# Side-chain replacements in a minibinder against cobalt-precorrin-5A hydrolase

The target is cobalt-precorrin-5A hydrolase from Methanosarcinales, an enzyme of vitamin B12 biosynthesis.

Target sequence: MIVGIGARRGVTKQEVIDAVSVCLSDLNLSLTDVDSFASSVLKADEAGLIEAVAELGKSIQFLPDDVLNETVPESESQAERFGLKGVAEPAALALSIHKKLISKKKVYGRVTIAVAE

Starting binder, 70 residues: SPSPLSRALYTLFNGNEEERERAARILEELIRSGDIFSSDYRFYGFDSKEEYKKAMTRALRYLIKQYKAQ

Structure prediction before any mutation:
Amino acid sequence: MIVGIGARRGVTKQEVIDAVSVCLSDLNLSLTDVDSFASSVLKADEAGLIEAVAELGKSIQFLPDDVLNETVPESESQAERFGLKGVAEPAALALSIHKKLISKKKVYGRVTIAVAE
Amino acid sequence: SPSPLSRALYTLFNGNEEERERAARILEELIRSGDIFSSDYRFYGFDSKEEYKKAMTRALRYLIKQYKAQ
Repeated sequence: MIVGIGARRGVTKQEVIDAVSVCLSDLNLSLTDVDSFASSVLKADEAGLIEAVAELGKSIQFLPDDVLNETVPESESQAERFGLKGVAEPAALALSIHKKLISKKKVYGRVTIAVAE
Repeated sequence: SPSPLSRALYTLFNGNEEERERAARILEELIRSGDIFSSDYRFYGFDSKEEYKKAMTRALRYLIKQYKAQ
């Protein structure tokens, strides 16, 4: 499964780790179920995000806007496409095999997470 | 078809040392030309195109630095 992730600027490593932990627990999943993380190129310099994913033993792929725009969000709110909430679902879907959301985007403090297969 | 930006990023992430070095040069040229930005800056929550360009440039240069060192 692919974990799509968005975050506010300055997000900490621990905030990301805690958010992922809660998200996977809520879905009854473990890290072994996660193939990789995905986010926007705009998040590529967020040290907290990068360090968290590395500590979890996973990789993250940063996607440009043309790739993200090819993936139609299944969110009910188009206004949420601006800012951190607009990244998680299209990033997860873009790397997924079946283009199916297992979890629609959810907000965990300053972190937004969606899961796709 | 993928954009020049997307193709260069793919090569940076997946290429061998020579391919990553070439991809890095292509990415720097795309940044310098100023024509790599394909979306409305407001879509990403920026107040201006200048703020969007600054953020994207910083992120791309960070990636170039990280992946060239592999």

The target site combines nonpolar loop residues (Val41, Leu42, Ala44 and Pro64) with acidic ones (Asp45, Asp65 and Asp66). All structures and binding effects described here are computed predictions, not experimental measurements.

Each candidate is made from, and compared with, the working design, meaning the best binder so far. Replacements always refer to the binder.

## 1. p.Arg58Lys and p.Leu60Gln

In binder helix 3, Arg58 forms a salt bridge with target Asp45, near the like-charged target Arg9, while Leu60 rests against target Val41. Once both replacements are in the sequence, predicted affinity is lower, and neither is kept. No reliable binding geometry emerges. A weakened salt bridge or lost nonpolar contact could be responsible.

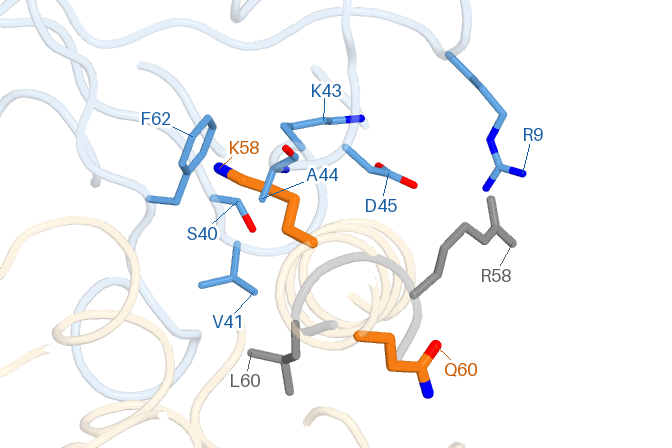
Replacements p.Arg58Lys and p.Leu60Gln overlaid on the earlier pose (old side chains gray, new orange), with target residues including Arg9, Val41 and Asp45 in blue. Dashes in these pictures mark polar contacts in a single prediction; a bond that most other predictions lack is treated as absent in the text.

## 2. p.Leu9Phe

Leu9, in binder helix 1, lies against target Pro64. The p.Leu9Phe variant is predicted to bind worse and is set aside. Its placement is uncertain, but a rigid aromatic ring may be too bulky here.

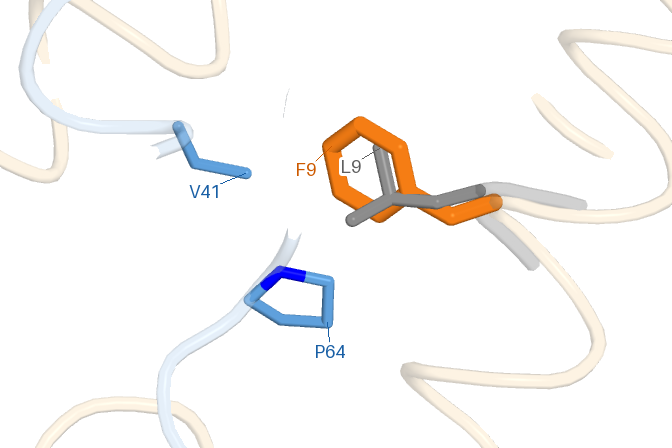
Replacement p.Leu9Phe overlaid on the earlier pose, beside target Val41 and Pro64.

## 3. p.Leu63Asp

Leu63, in binder helix 3, contacts target Ala44. As modelled, the p.Leu63Asp variant engages the target less strongly than the working design and is dropped. No dependable complex is obtained; burying a carboxylate against a methyl group is probably costly.

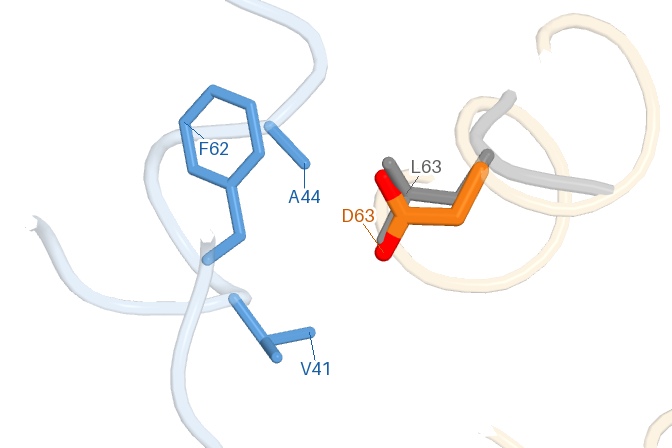
Replacement p.Leu63Asp overlaid on the earlier pose, near target Val41, Ala44 and Phe62.

## 4. p.Phe46Tyr

Binder loop residue Phe46 leans on target Leu42. The binder with p.Phe46Tyr is expected to bind about as avidly as the working design, which stays unchanged. Tyrosine preserves the contact, suggesting that the ring matters more than the hydroxyl. Elsewhere, binder Phe43 reaches target Lys85, and binder Arg58 loses its salt bridge.

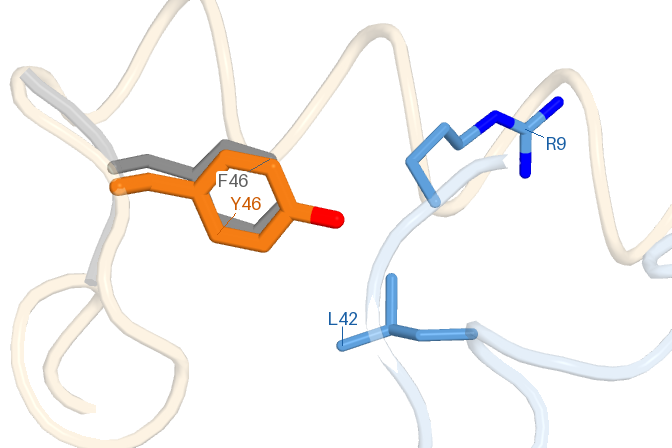
Replacement p.Phe46Tyr with target Arg9 and Leu42.

## 5. p.Ser6Asp and p.Leu63Phe

Ser6, in binder helix 1, hydrogen-bonds to target Asp66, and binder Leu63 meets target Ala44. Following these replacements, computed binding is reduced, and both are discarded. The binder cannot be placed with confidence. Repulsion between aspartates and crowding by phenylalanine are both plausible causes.

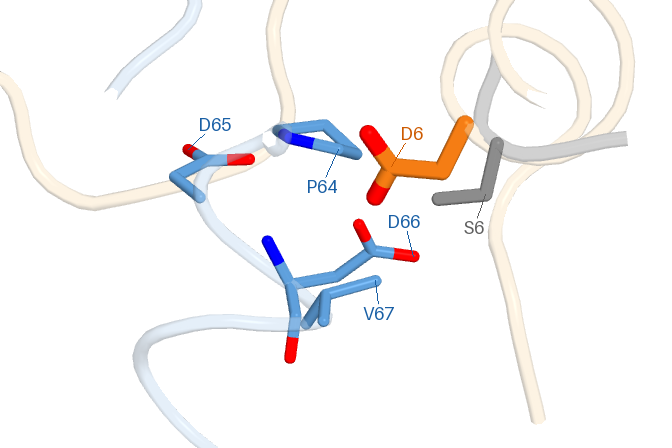
Replacement p.Ser6Asp overlaid on the earlier pose, near target Pro64, Asp65, Asp66 and Val67.

## 6. p.Tyr10Leu and p.Ser48Asp

Neither binder Tyr10 (helix 1) nor Ser48 (loop) touches the target consistently. On the predictions, this pair is essentially neutral for binding and is not retained. The new residues also lack stable contacts, which may explain the result. Binder Tyr44 gains target Leu68 and Val87, while binder Ser39 and Phe43 lose target Asn69 and Phe82, respectively.

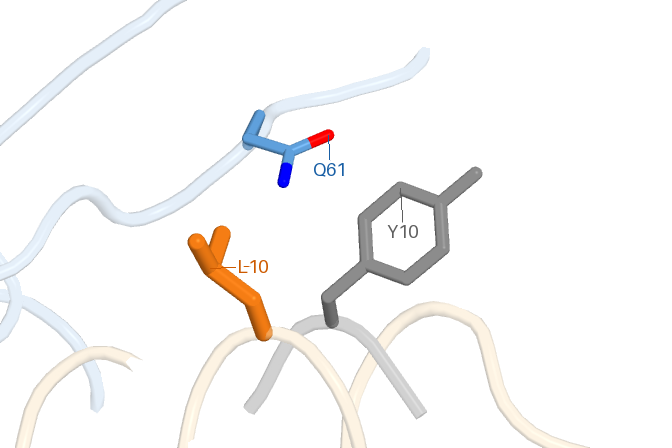
Replacement p.Tyr10Leu with target Gln61.

## 7. p.Leu9Arg and p.Phe46Lys

Binder Leu9 and Phe46 cover target Pro64 and Leu42, respectively. With both replacements in place, affinity is predicted to fall, so the working design stands. The complex is poorly defined. Charged groups probably suit these nonpolar partners badly, although either replacement could dominate.

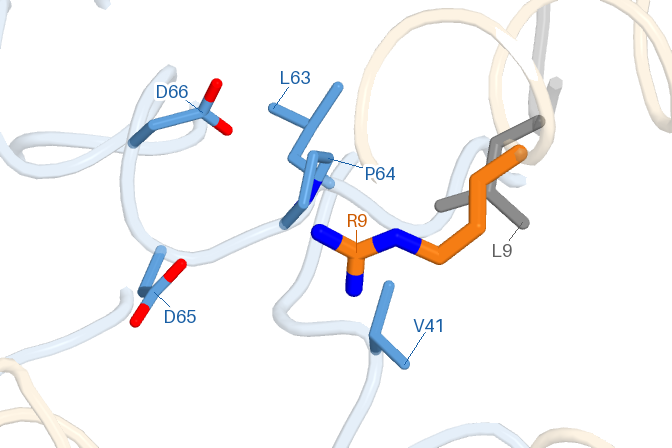
Replacement p.Leu9Arg overlaid on the earlier pose, near target Val41, Pro64 and Asp66.

## 8. p.Arg42Glu and p.Leu63Val

Binder loop residue Arg42 grazes target Phe82, and binder Leu63 sits on target Ala44. This variant probably binds worse, according to the prediction, and is not kept. Its arrangement on the target is unresolved. Valine may be too short to reach Ala44, or the charge reversal may be unfavorable.

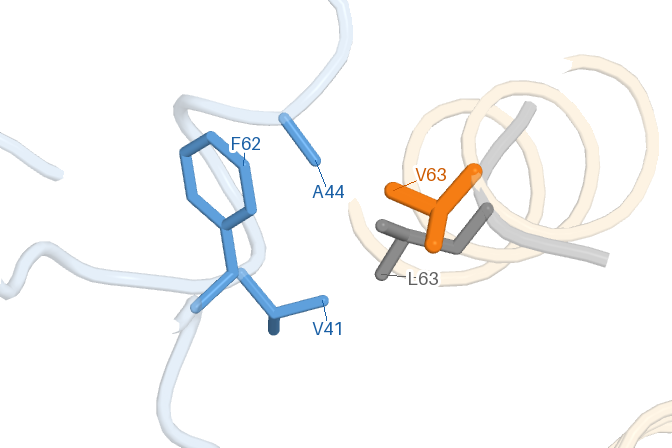
Replacement p.Leu63Val with target Val41, Ala44 and Phe62.

## 9. p.Met56Ile

Met56, in binder helix 3, spans target Val41 and Leu42. The p.Met56Ile variant is computed to engage the target less strongly than the working design, so methionine stays. No trustworthy contacts are available, but a flexible, unbranched chain may fit where β-branched isoleucine cannot.

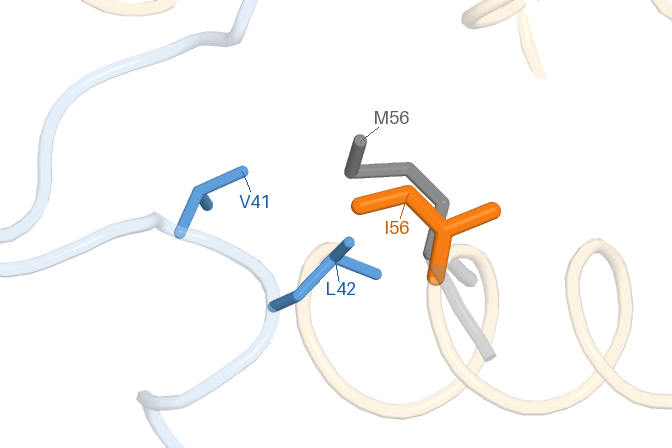
Replacement p.Met56Ile with target Val41 and Leu42.

## 10. p.Ser3Gln

Ser3, in the binder's N-terminal loop, hydrogen-bonds to target Asp66 through backbone and side chain. The binder with p.Ser3Gln is expected to bind less avidly than the working design and is dropped. Its position is uncertain; glutamine may be too long to reproduce serine's compact bonding.

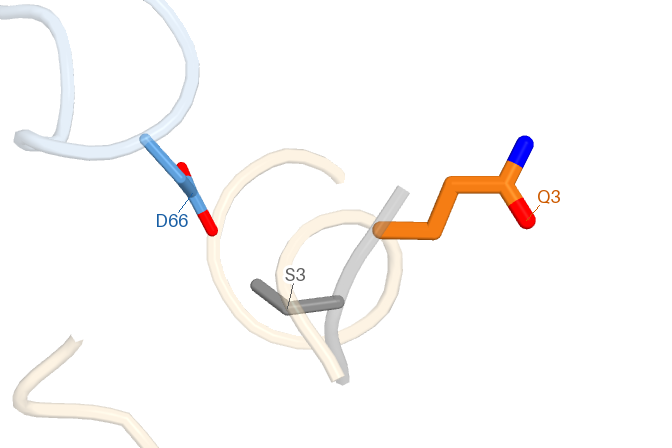
Replacement p.Ser3Gln with target Asp66.

## 11. p.Pro2Leu and p.Leu9Ile

Binder loop residue Pro2 only brushes target Asp66, while binder Leu9 contacts target Pro64. Following these replacements, predicted binding is greatly enhanced, and this candidate becomes the working design.

Leu2 lies against target Asp66 and Val67, and Ile9 bridges target Val41 and Pro64. Binder Ser6 gains packing against Pro64 and Asp66, although binder Leu5 loses Pro64, and binder Ala59 and Leu60 lose Val41. A closer nonpolar fit around helix 1 is a likely explanation, but neither replacement can be credited alone.

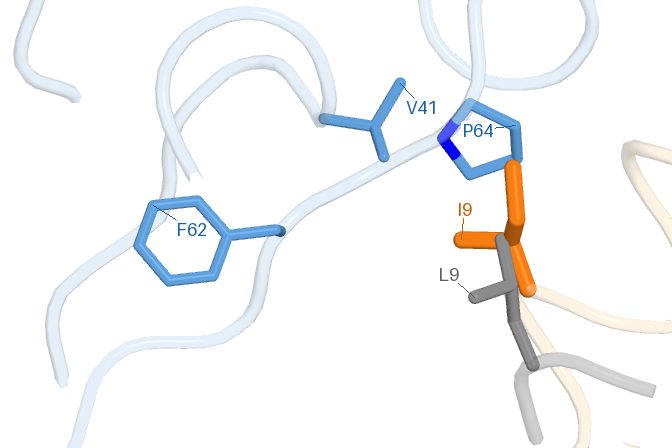
Replacement p.Leu9Ile with target Val41, Phe62 and Pro64.

## 12. p.Asp40Gln

Binder loop residue Asp40 has no persistent target contact. Judged by the predictions, p.Asp40Gln is a gain for binding and is carried forward. Gln40 hydrogen-bonds to target Asn69, and binder Tyr10 meets target Val67. The longer, neutral amide probably adds reach while removing a negative charge near an acidic surface.

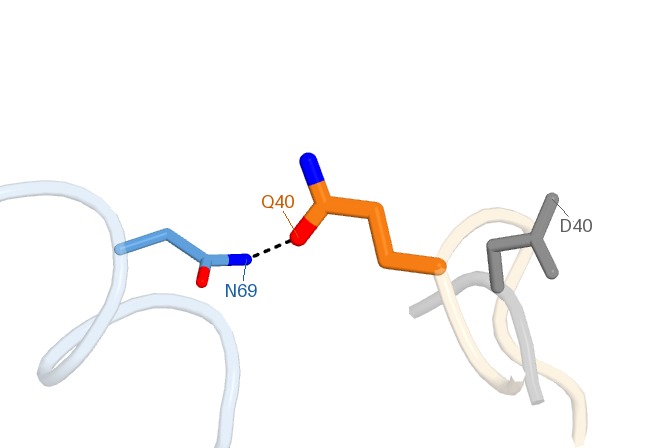
Replacement p.Asp40Gln with target Asn69.

## 13. p.Gln66Arg

Gln66, in binder helix 3, makes marginal contact with target Ile50. Once p.Gln66Arg is in the sequence, predicted affinity is higher, and it joins the working design. Arg66 settles against Ile50, and binder Asn14 gains a hydrogen bond to target Gln61. No new salt bridge appears, so arginine may help through its long hydrocarbon stem.

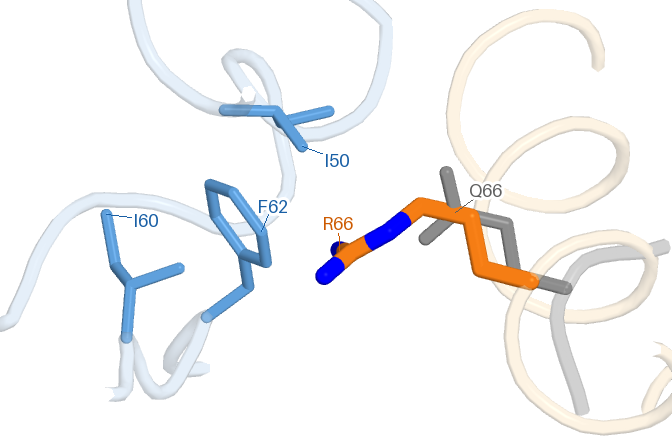
Replacement p.Gln66Arg with target Ile50, Ile60 and Phe62.

## 14. p.Ala55Arg

Ala55, in binder helix 3, scarcely reaches target Leu42. The p.Ala55Arg variant is predicted to bind about equally well and is not adopted. Arg55 contacts target Arg9 and Leu42, hydrogen-bonds to the Leu42 backbone and forms a salt bridge with target Asp45. Binder Tyr44 also bonds to the target Asp65 backbone. Repulsion from Arg9 and the cost of shedding water may cancel these gains.

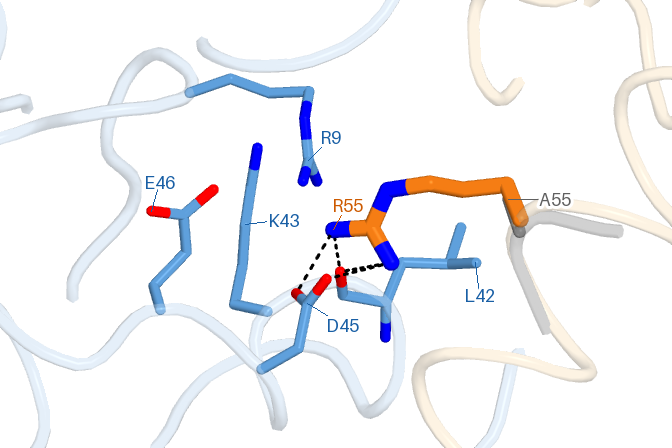
Replacement p.Ala55Arg with target Arg9, Leu42 and Asp45.

## 15. p.Tyr44Leu and p.Ala59Ser

Binder loop residue Tyr44 rests on target Asp65 and Asn69, hydrogen-bonding to the latter. Ala59, in binder helix 3, skims target Val41, Leu42, Ala44 and Asp45. As modelled, this variant engages the target far less strongly than the working design and is discarded.

Leu44 keeps only Asp65, while Ser59 contacts Leu42 and bonds to its backbone. Binder Gln40 gains packing against Asn69, but binder Leu2, Asn14 and Arg58 each lose some contact. Removing the phenolic ring, confining a polar serine, or both may explain the decline.

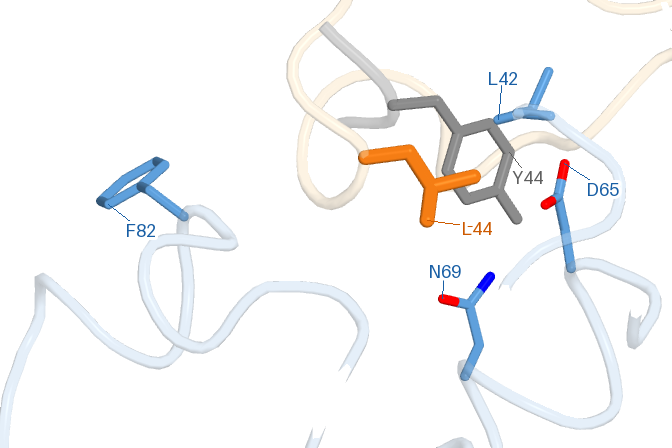
Replacement p.Tyr44Leu with target Leu42, Asp65, Asn69 and Phe82.

## 16. p.Phe13Leu

Phe13, in binder helix 1, lies against target Gln61 and Phe62. The binder with p.Phe13Leu is expected to bind far less avidly than the working design and is not kept.

Leu13 hardly reaches Phe62. Binder Leu2 loses target Asp66 and Val67, and binder Asn14 loses its hydrogen bond, although binder Tyr44 and Tyr52 gain contacts. The aromatic ring probably helps seat the whole helix.

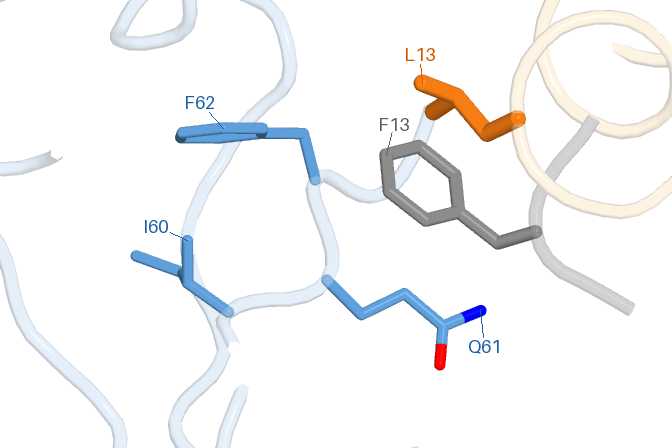
Replacement p.Phe13Leu with target Ile60, Gln61 and Phe62.

## Resulting design and target preferences

The best design carries p.Pro2Leu, p.Leu9Ile, p.Asp40Gln and p.Gln66Arg, and is predicted to bind far better than the start, with a confidently modelled interface.

Final sequence: SLSPLSRAIYTLFNGNEEERERAARILEELIRSGDIFSSQYRFYGFDSKEEYKKAMTRALRYLIKRYKAQ

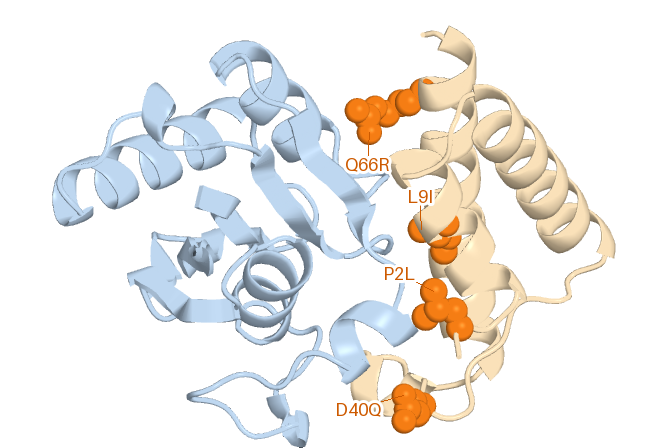
The final complex, with the target pale blue, the binder pale orange and side chains differing from the start as orange spheres.

Along the binder's N-terminal segment, the predictions favor small hydrogen-bond donors, Ser3 and Ser6, facing target Asp66. They also favor aliphatic Leu2 and Ile9 together, and aromatic Phe13 against target Gln61 and Phe62.

In the binder loop, they favor neutral hydrogen-bonding groups, Gln40 and probably Tyr44, at target Asn69, with either phenylalanine or tyrosine at position 46 over target Leu42. In helix 3, flexible Met56 suits target Val41 and Leu42, nonpolar Leu63 suits target Ala44, and long Arg66 suits target Ile50.

The predictions disfavor glutamine at binder position 3, a bulky ring at 9, loss of the ring at 13, isoleucine at 56 and an acid at 63. Paired replacements also cast doubt on charges at 6, 9 and 46. An added salt bridge to target Asp45 brings no clear predicted benefit when it places a positive charge beside target Arg9.